Student: The target is plasmid stabilization protein from Flavobacteriales: MGYKLQISEAADSDITHAIAYYEHIRKGLSIDFELCLEEGYADILRTPLGYQYRYEEVRVKFIRRFPFGIHYLVEGTDIYVLSVFHTSQNPKKWTNRLSSE

The starting antibody Fv, numbered sequentially along each chain, is: VH: DVQLQESGPGLVKPSQSLSLTCTVTGYSITSGHYWNWIRQFPGNELEWMGYIHSDGDTNYNPSLKSRISITRDTSKNQFFLQLNPVTTEDTATYYCARLNIDTGAFDYWGQGTLVTVSA VL: DIKMTQSPSLMSASPGEKVTMTCSASSSVRLLYWYQQKPRSSPKPWIYLASNLMSGVPARFSGSGSGTSYSLTISSMEAEDAATYYCQQKSGGLSTFGAGTKLEIK

The predicted pose of the binder on its target:
Amino acid sequence: MGYKLQISEAADSDITHAIAYYEHIRKGLSIDFELCLEEGYADILRTPLGYQYRYEEVRVKFIRRFPFGIHYLVEGTDIYVLSVFHTSQNPKKWTNRLSSE
Amino acid sequence: DVQLQESGPGLVKPSQSLSLTCTVTGYSITSGHYWNWIRQFPGNELEWMGYIHSDGDTNYNPSLKSRISITRDTSKNQFFLQLNPVTTEDTATYYCARLNIDTGAFDYWGQGTLVTVSA
Amino acid sequence: DIKMTQSPSLMSASPGEKVTMTCSASSSVRLLYWYQQKPRSSPKPWIYLASNLMSGVPARFSGSGSGTSYSLTISSMEAEDAATYYCQQKSGGLSTFGAGTKLEIK
Repeated sequence: MGYKLQISEAADSDITHAIAYYEHIRKGLSIDFELCLEEGYADILRTPLGYQYRYEEVRVKFIRRFPFGIHYLVEGTDIYVLSVFHTSQNPKKWTNRLSSE
Repeated sequence: DVQLQESGPGLVKPSQSLSLTCTVTGYSITSGHYWNWIRQFPGNELEWMGYIHSDGDTNYNPSLKSRISITRDTSKNQFFLQLNPVTTEDTATYYCARLNIDTGAFDYWGQGTLVTVSA
Repeated sequence: DIKMTQSPSLMSASPGEKVTMTCSASSSVRLLYWYQQKPRSSPKPWIYLASNLMSGVPARFSGSGSGTSYSLTISSMEAEDAATYYCQQKSGGLSTFGAGTKLEIK
């Protein structure tokens, strides 16, 4: 399994905003979020096709402890992270990003 | 129209305590955000010293941790810096500043007060 | 403890020139801010979260970068842009400033 995971600029921006939010809630909480996010990436790399479709071939891995999902596509051995959204966010944001990629 | 203004003695002797007051108008220091002390040395370098959060929690620069205390008086809408003991290396312009939790930026600063530590 | 290094410490530019200054971190940071300070004035927030302009900041300013390397760019220098620019990071409840880049008009 020689998968490569890449994070889109839009997903990187999602992550930065989440980290800023948790940094300003409580010291140390943003670091915990990053660790859980990295664990989510590792889980995706181990079983890229094992997580459920949500829409239009996009799969979602929900991370531990925090109410966020990693939304990604798999093309061959490439994994593209499209977004890192709070679980209550509207799926239309994801669809718009698909059209711009 | 949030305003912050520093006040306190401009001259302090070495080994004594530095005490400064930040008076805040236009926003309650218990309603949100982080209330900070930042100093600027004669060479223009900035150093974040610490904060008191709107909930009363404090955090300090580790380089100052044994010498610094930040407290508040919520009835006067003021927060305070104490630095003890001081040396001539503590000579600086002292600012109070608000960190806005929505942007993470220091969005309002006082005009600054020069404190000289000299025998 | 994260050290922020700004380069250059001093630079000059003529009106209309493109200006770029850099901010490097000793380890990876994500929450990066820029401040503008003019003589006898407090610093003003300028760019937040690396690339977002504060309200009222002219569109000729931009910020970019990630990880350990960030930059502030002025697409066309104007006289009022002469100031000192500081980068600042926040991590684990701690804030650290760079030493500043002083930008002068030629």

Every structure and change in binding here is a computational prediction rather than an observation.

What happens with H:Y51R, H:H53Y and L:L94T? On the target, H:Tyr51 grazes Lys27 and L:Leu94 grazes Glu23, while H:His53 has no steady partner.

Tutor: Computed binding goes down sharply. The variant has no reliable pose, and no single swap can be blamed.

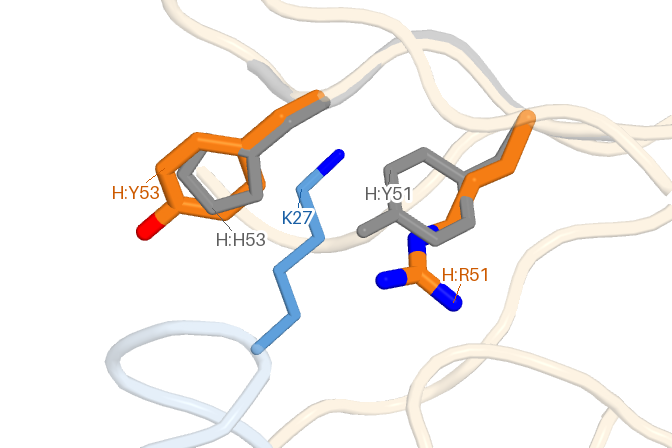
H:Y51R and H:H53Y laid onto the earlier pose near target Lys27, with old side chains gray, new ones orange and target residues blue. Here and below, any dashes link polar atoms that lie close in one sampled model; the discussion ignores those that don't recur across predictions.

Student: And H:Y34T with L:S91K? H:Tyr34 lies against target His24 and hydrogen-bonds to its backbone; L:Ser91 brushes Glu23.

Tutor: The pair is predicted to be advantageous and becomes the running best. H:Thr34 has no steady contact and L:Lys91 only brushes Glu23, so the contacts don't explain the gain.

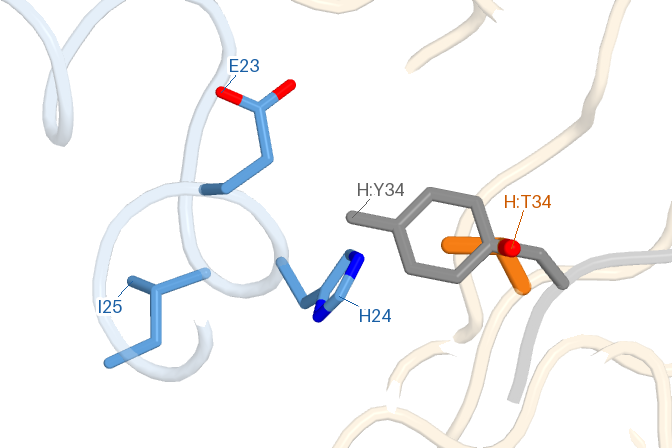
H:Y34T beside target Glu23, His24 and Ile25.

Student: In that design, H:His53 bonds to target His24's backbone, H:Leu99 rests on His24, and L:Gly92 skims Glu23, Lys27 and Ile31. What about H:H53Y, H:L99T and L:G92R?

Tutor: They are expected to enhance affinity, and all three are carried forward. H:Tyr53 bonds to Glu23's backbone and covers His24 through Lys27, H:Thr99 stays on His24, and L:Arg92 leans on Ile31. H:Thr34 now reaches His24 too. The larger ring plausibly buries more surface, though the swaps share the credit.

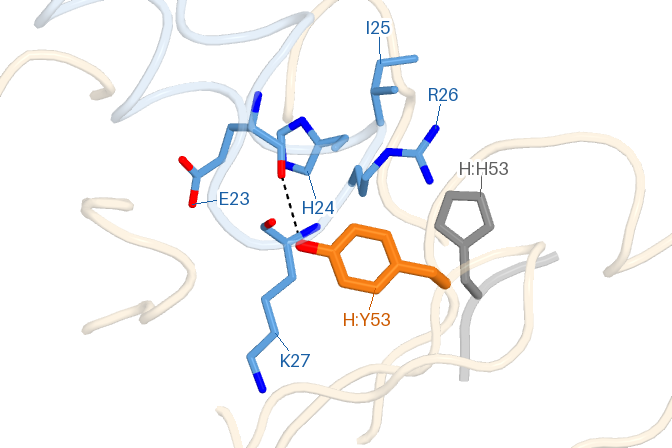
H:H53Y with target residues Glu23 through Lys27.

Student: How do L:L31F and L:Y33L fare? L:Leu31 sits against target Ile19, Ala20 and Glu23, and L:Tyr33 just reaches Ala20.

Tutor: The calculation strongly disfavors them, and gives no dependable pose. Phenylalanine may be too bulky against the helix, or the tyrosine may be missed.

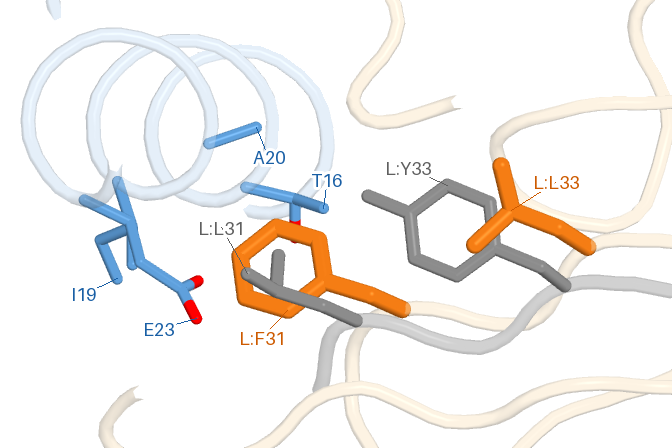
L:L31F and L:Y33L near target Thr16, Ile19, Ala20 and Glu23.

Student: Next are H:G104S and L:R30I. H:Gly104 grazes target His24. L:Arg30 forms a salt bridge with Asp12, hydrogen-bonds to its backbone and to Thr16, and lies along Thr16 and Ile19.

Tutor: This is predicted to be very damaging. L:Ile30 keeps only a nonpolar contact with Thr16, while H:Ser104 skims Ala20 and His24. Losing the arginine's charge and hydrogen bonds is the likeliest cause.

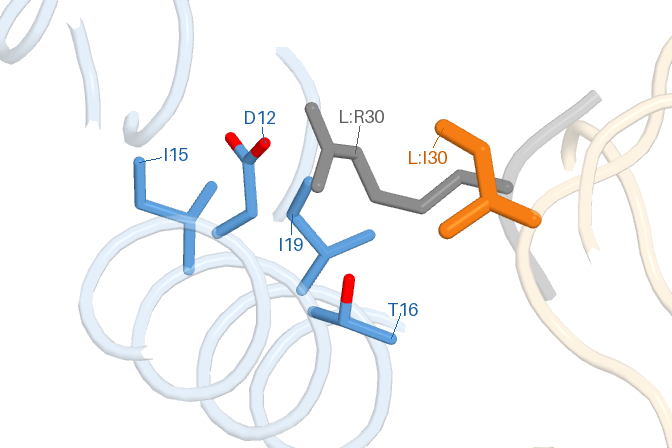
L:R30I facing target Asp12, Ile15, Thr16 and Ile19.

Student: What of H:T58N, L:L31I and L:Y33K? H:Thr58's backbone bonds to target Lys27, L:Leu31 covers Ile19, Ala20 and Glu23, and L:Tyr33 brushes Ala20.

Tutor: Together they are computed to be highly unfavorable, with no trustworthy pose. Isoleucine's branching might fit the helix poorly, but any of the three could be responsible.

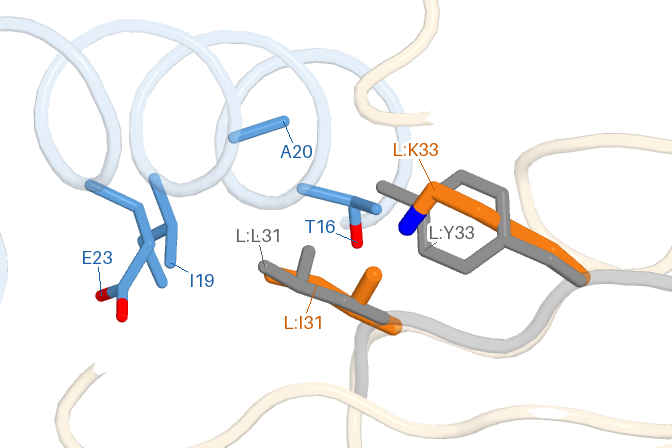
L:L31I and L:Y33K laid onto the earlier pose by target Thr16, Ile19, Ala20 and Glu23.

Student: Suppose L:R30L comes with L:G93H. The arginine holds target Asp12 and Thr16, and L:Gly93's backbone bonds to Glu23.

Tutor: Expected affinity is greatly reduced. L:His93 keeps that bond and adds one to Gly28's backbone. L:Leu30 still touches Thr16 and Ile19, but makes no polar links. Both hydrophobic replacements at L:30 accompany large losses, suggesting that its charge matters, although neither comes alone.

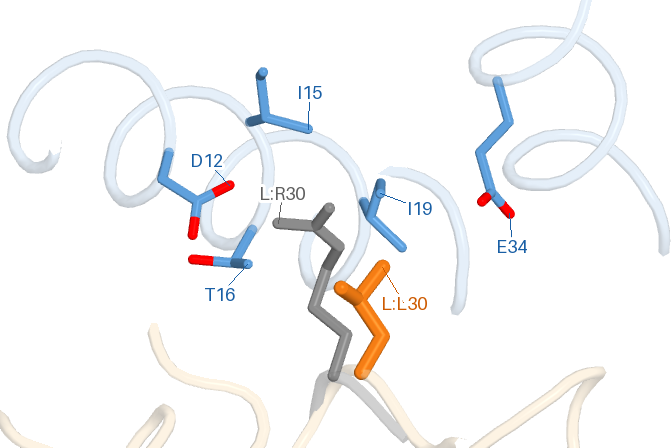
L:R30L near target Asp12, Ile15, Thr16, Ile19 and Glu34.

Student: Then H:Y53Q, H:D102N and H:G104V? H:Tyr53 spans target Glu23 to Lys27, H:Asp102 skims Ala20 and Tyr21, and H:Gly104 skims His24.

Tutor: Computed binding falls steeply, and the pose is uncertain. Glutamine lacks the ring's broad face, and valine may crowd a spot suited to glycine; either could contribute.

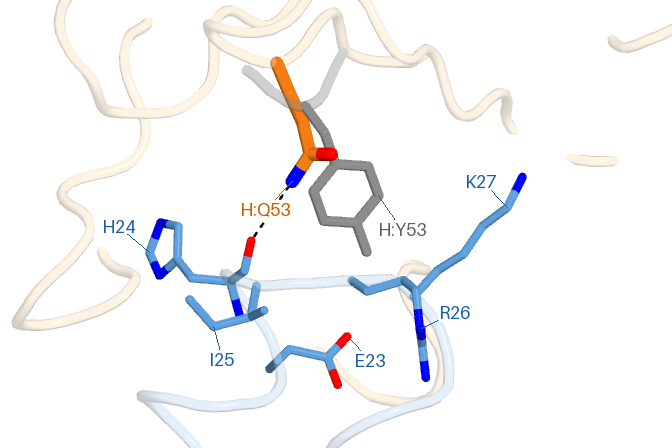
H:Y53Q alongside target residues Glu23 through Lys27.

Student: L:Tyr33 makes only glancing contact with target Ala20. What does L:Y33I do alone?

Tutor: It is predicted to be severely damaging, leaving no reliable pose. So light a contact can't explain that. The ring may support the neighboring binder loops, which would also fit the losses in variants carrying leucine or lysine there.

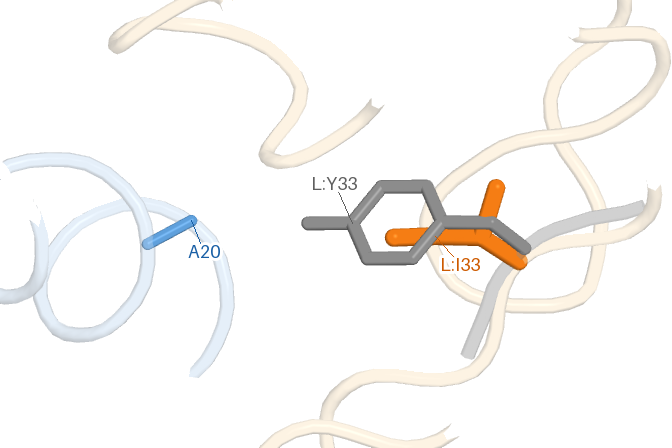
L:Y33I near target Ala20.

Student: H:Thr34 rests on target His24. What if H:T34Y restores the starting residue?

Tutor: The reversal is strongly disfavored by the calculation, again without a dependable pose. Tyrosine is accommodated in the starting design, so its surroundings probably matter. Perhaps it now competes with H:Tyr53 for room near His24; the first variant also has both tyrosines.

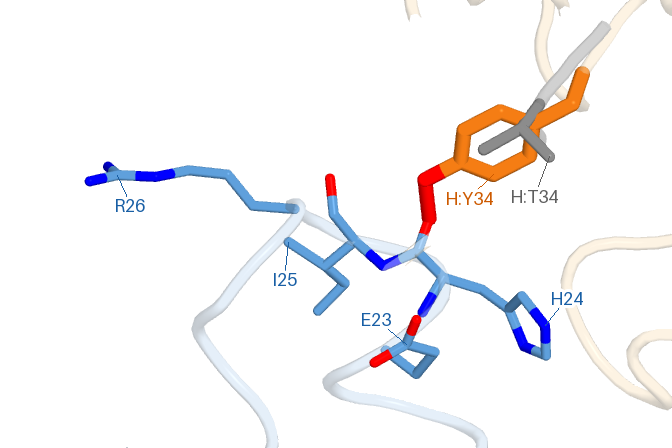
H:T34Y beside target Glu23, His24, Ile25 and Arg26.

Student: How about L:K90Y with L:L94I? L:Lys90 lies against target His24 and hydrogen-bonds to it, and L:Leu94 brushes Glu23.

Tutor: These are expected to reduce affinity substantially. L:Tyr90 contacts Glu23 and His24 without the hydrogen bond, L:Ile94 has no steady partner, and H:Thr34 leaves His24. The ring may disturb the fit around that histidine, though L:L94I could contribute.

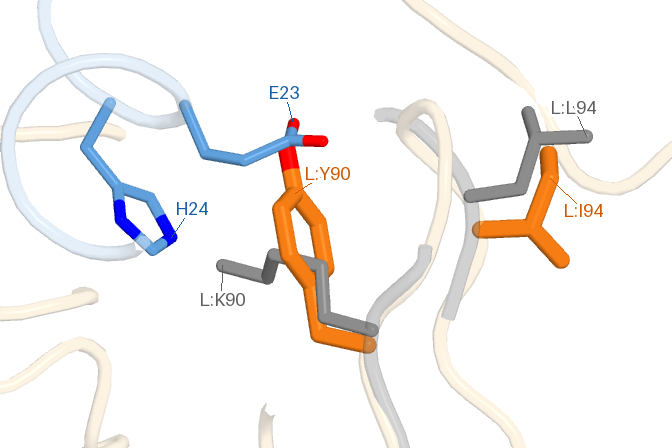
L:K90Y and L:L94I near target Glu23 and His24.

Student: And H:Y51R by itself? In the running best, H:Tyr51 only grazes target Glu23.

Tutor: It is computed to be favorable and joins the running best. H:Arg51 forms a salt bridge with Glu23 and bonds to its backbone, and H:Asn59 settles against Lys27. A long, positive side chain appears to suit this acidic spot. The first variant includes the same swap, so a poor combination can conceal a useful change.

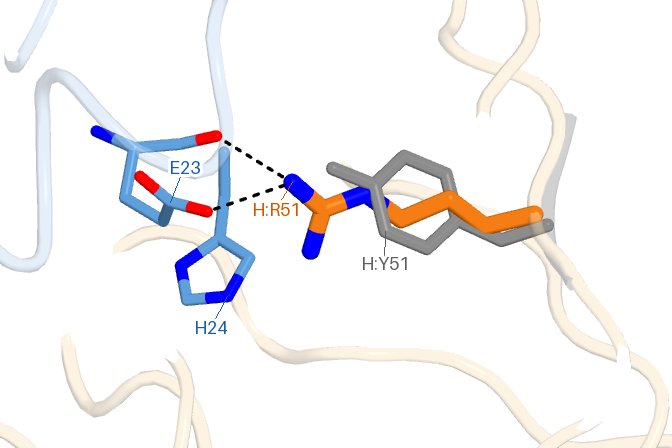
H:Y51R with target Glu23 and His24.

Student: What follows from L:K90S, given the lysine's hydrogen bond and close fit with target His24?

Tutor: It is predicted to be tolerated, with no clear change, and the running best stands. L:Ser90 merely skims Glu23 and His24, and H:Arg51 and H:Tyr53 lose their bonds to Glu23. The contacts don't explain why this costs so little, but lysine seems dispensable.

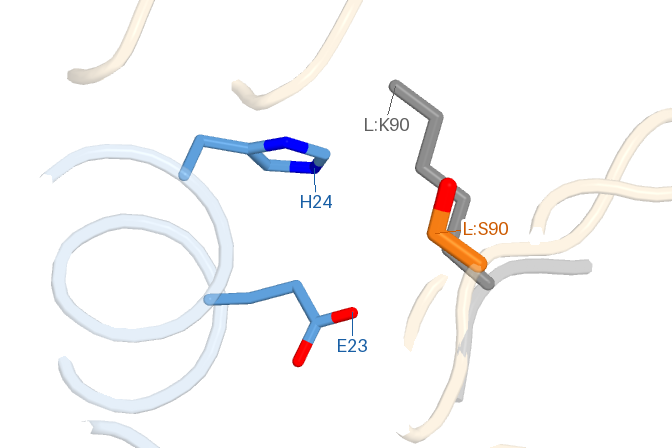
L:K90S near target Glu23 and His24.

Student: Consider H:G32D and H:I101A. H:Gly32 has no steady contact, while H:Ile101 nestles against target Tyr21, His24 and Ile25.

Tutor: Computed binding stays about level, so neither is kept. Both new residues touch the target only lightly. H:Asp55 gains a salt bridge to Arg26 as H:Tyr53 loses its bond to Glu23, so gains and losses may cancel.

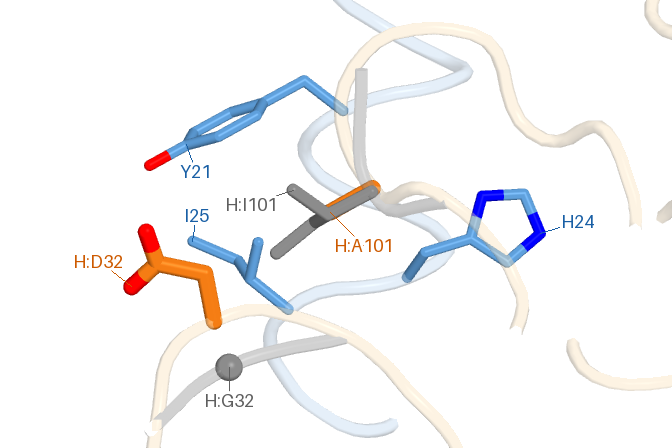
H:I101A and H:G32D by target Tyr21, His24 and Ile25.

Student: H:Asp57 lies against target Lys27 and forms a salt bridge with it. How does H:D57Q fare?

Tutor: Predicted binding goes down a long way. H:Gln57 still touches Lys27, but is neutral and cannot form the bridge. H:Arg51 also lets go of Glu23, and H:Tyr53 of Ile25. The negative charge probably anchors this whole binder loop.

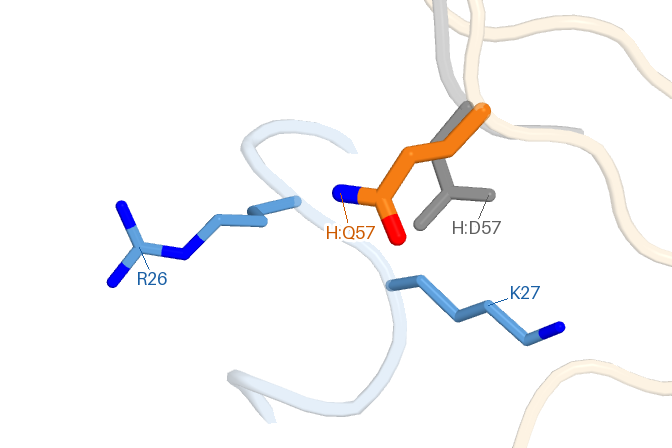
H:D57Q next to target Arg26 and Lys27.

Student: What about H:G32D alone, where the glycine has no regular partner?

Tutor: The calculation is indifferent, and the swap is left out. H:Asp32 brushes target Ile25 and the bridge from H:Asp55 to Arg26 reappears, but H:Arg51 and H:Tyr53 lose their hydrogen bonds to Glu23's backbone. It looks like an even trade.

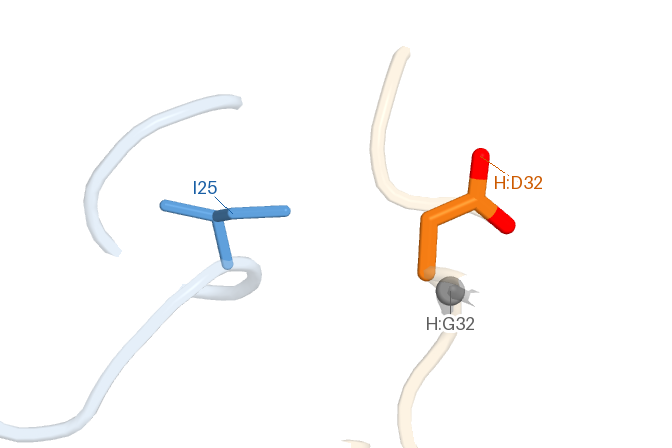
H:G32D near target Ile25.

Student: And H:T103R with L:K90S? H:Thr103 grazes target Ala20, and L:Lys90 bonds to His24.

Tutor: The pair is predicted to be tolerated, without improving on the running best. H:Arg103 also just grazes Ala20, and the same Glu23 bonds disappear as with L:K90S alone. The arginine apparently finds no partner for its charge.

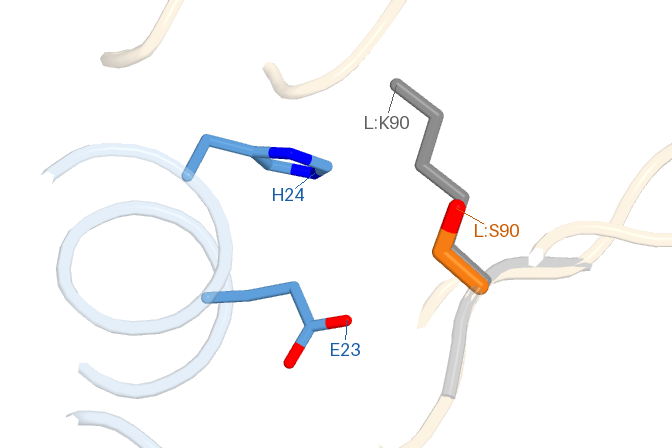
L:K90S beside target Glu23 and His24.

Student: What if H:G32D, H:I101A and L:K90S are combined? The glycine has no steady contact, the isoleucine meets target Tyr21, His24 and Ile25, and the lysine bonds to His24.

Tutor: Expected affinity is essentially unchanged, and none is kept. H:Asp32 rests on Ile25, H:Ala101 on Tyr21 and His24, and L:Ser90 skims Glu23 and His24. The Arg26 bridge returns while H:Arg51 and H:Tyr53 lose their Glu23 bonds, which may again balance out.

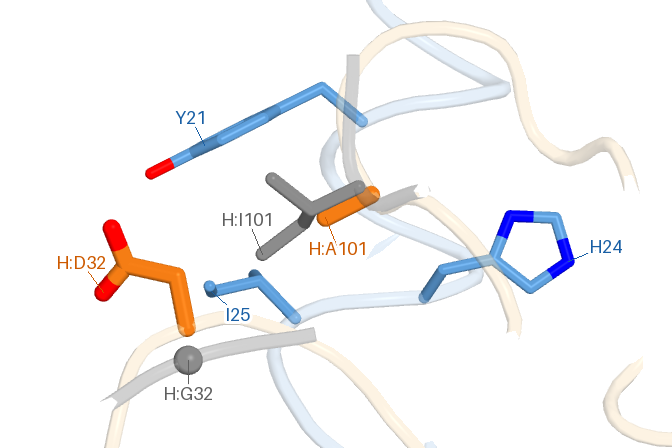
H:I101A and H:G32D with target Tyr21, His24 and Ile25.

Student: Which design is best overall?

Tutor: The one carrying H:Y34T, H:Y51R, H:H53Y, H:L99T, L:S91K and L:G92R. Its predicted binding is far better than the start's, and its interface is modelled with confidence: VH: DVQLQESGPGLVKPSQSLSLTCTVTGYSITSGHTWNWIRQFPGNELEWMGRIYSDGDTNYNPSLKSRISITRDTSKNQFFLQLNPVTTEDTATYYCARTNIDTGAFDYWGQGTLVTVSA VL: DIKMTQSPSLMSASPGEKVTMTCSASSSVRLLYWYQQKPRSSPKPWIYLASNLMSGVPARFSGSGSGTSYSLTISSMEAEDAATYYCQQKKRGLSTFGAGTKLEIK

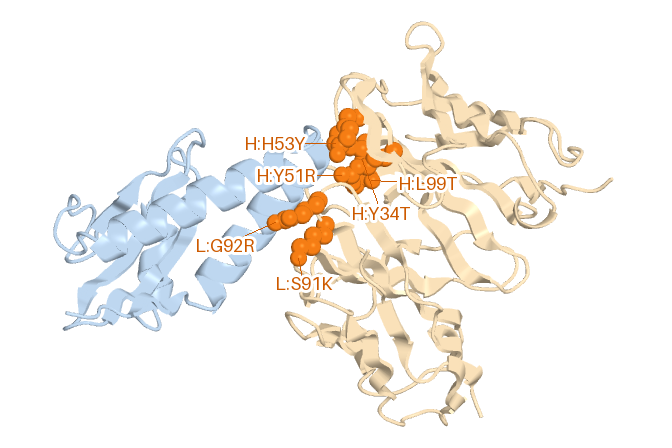
The whole final complex, with the target pale blue, the binder pale orange and side chains that differ from the start as orange spheres.

Student: So what does this target want from a binder?

Tutor: The predictions favor complementary charges around a closely fitted helix: H:Asp57 for target Lys27, H:Arg51 for Glu23, and probably L:Arg30 for Asp12 and Thr16. Between them, they favor an aromatic H:Tyr53 across His24 to Lys27, a small H:Thr34 by His24, and L:Tyr33 despite its light contact. L:Leu31 on Ile19 and Ala20 seems worth keeping, though it is never changed alone.

There is latitude at H:32, H:101 and H:103, and for serine at L:90. The calculations argue against neutralizing H:57, replacing L:Tyr33 or restoring tyrosine at H:34 in this setting, and less certainly against a hydrophobic L:30, a ring at L:90 or anything larger than glycine at H:104.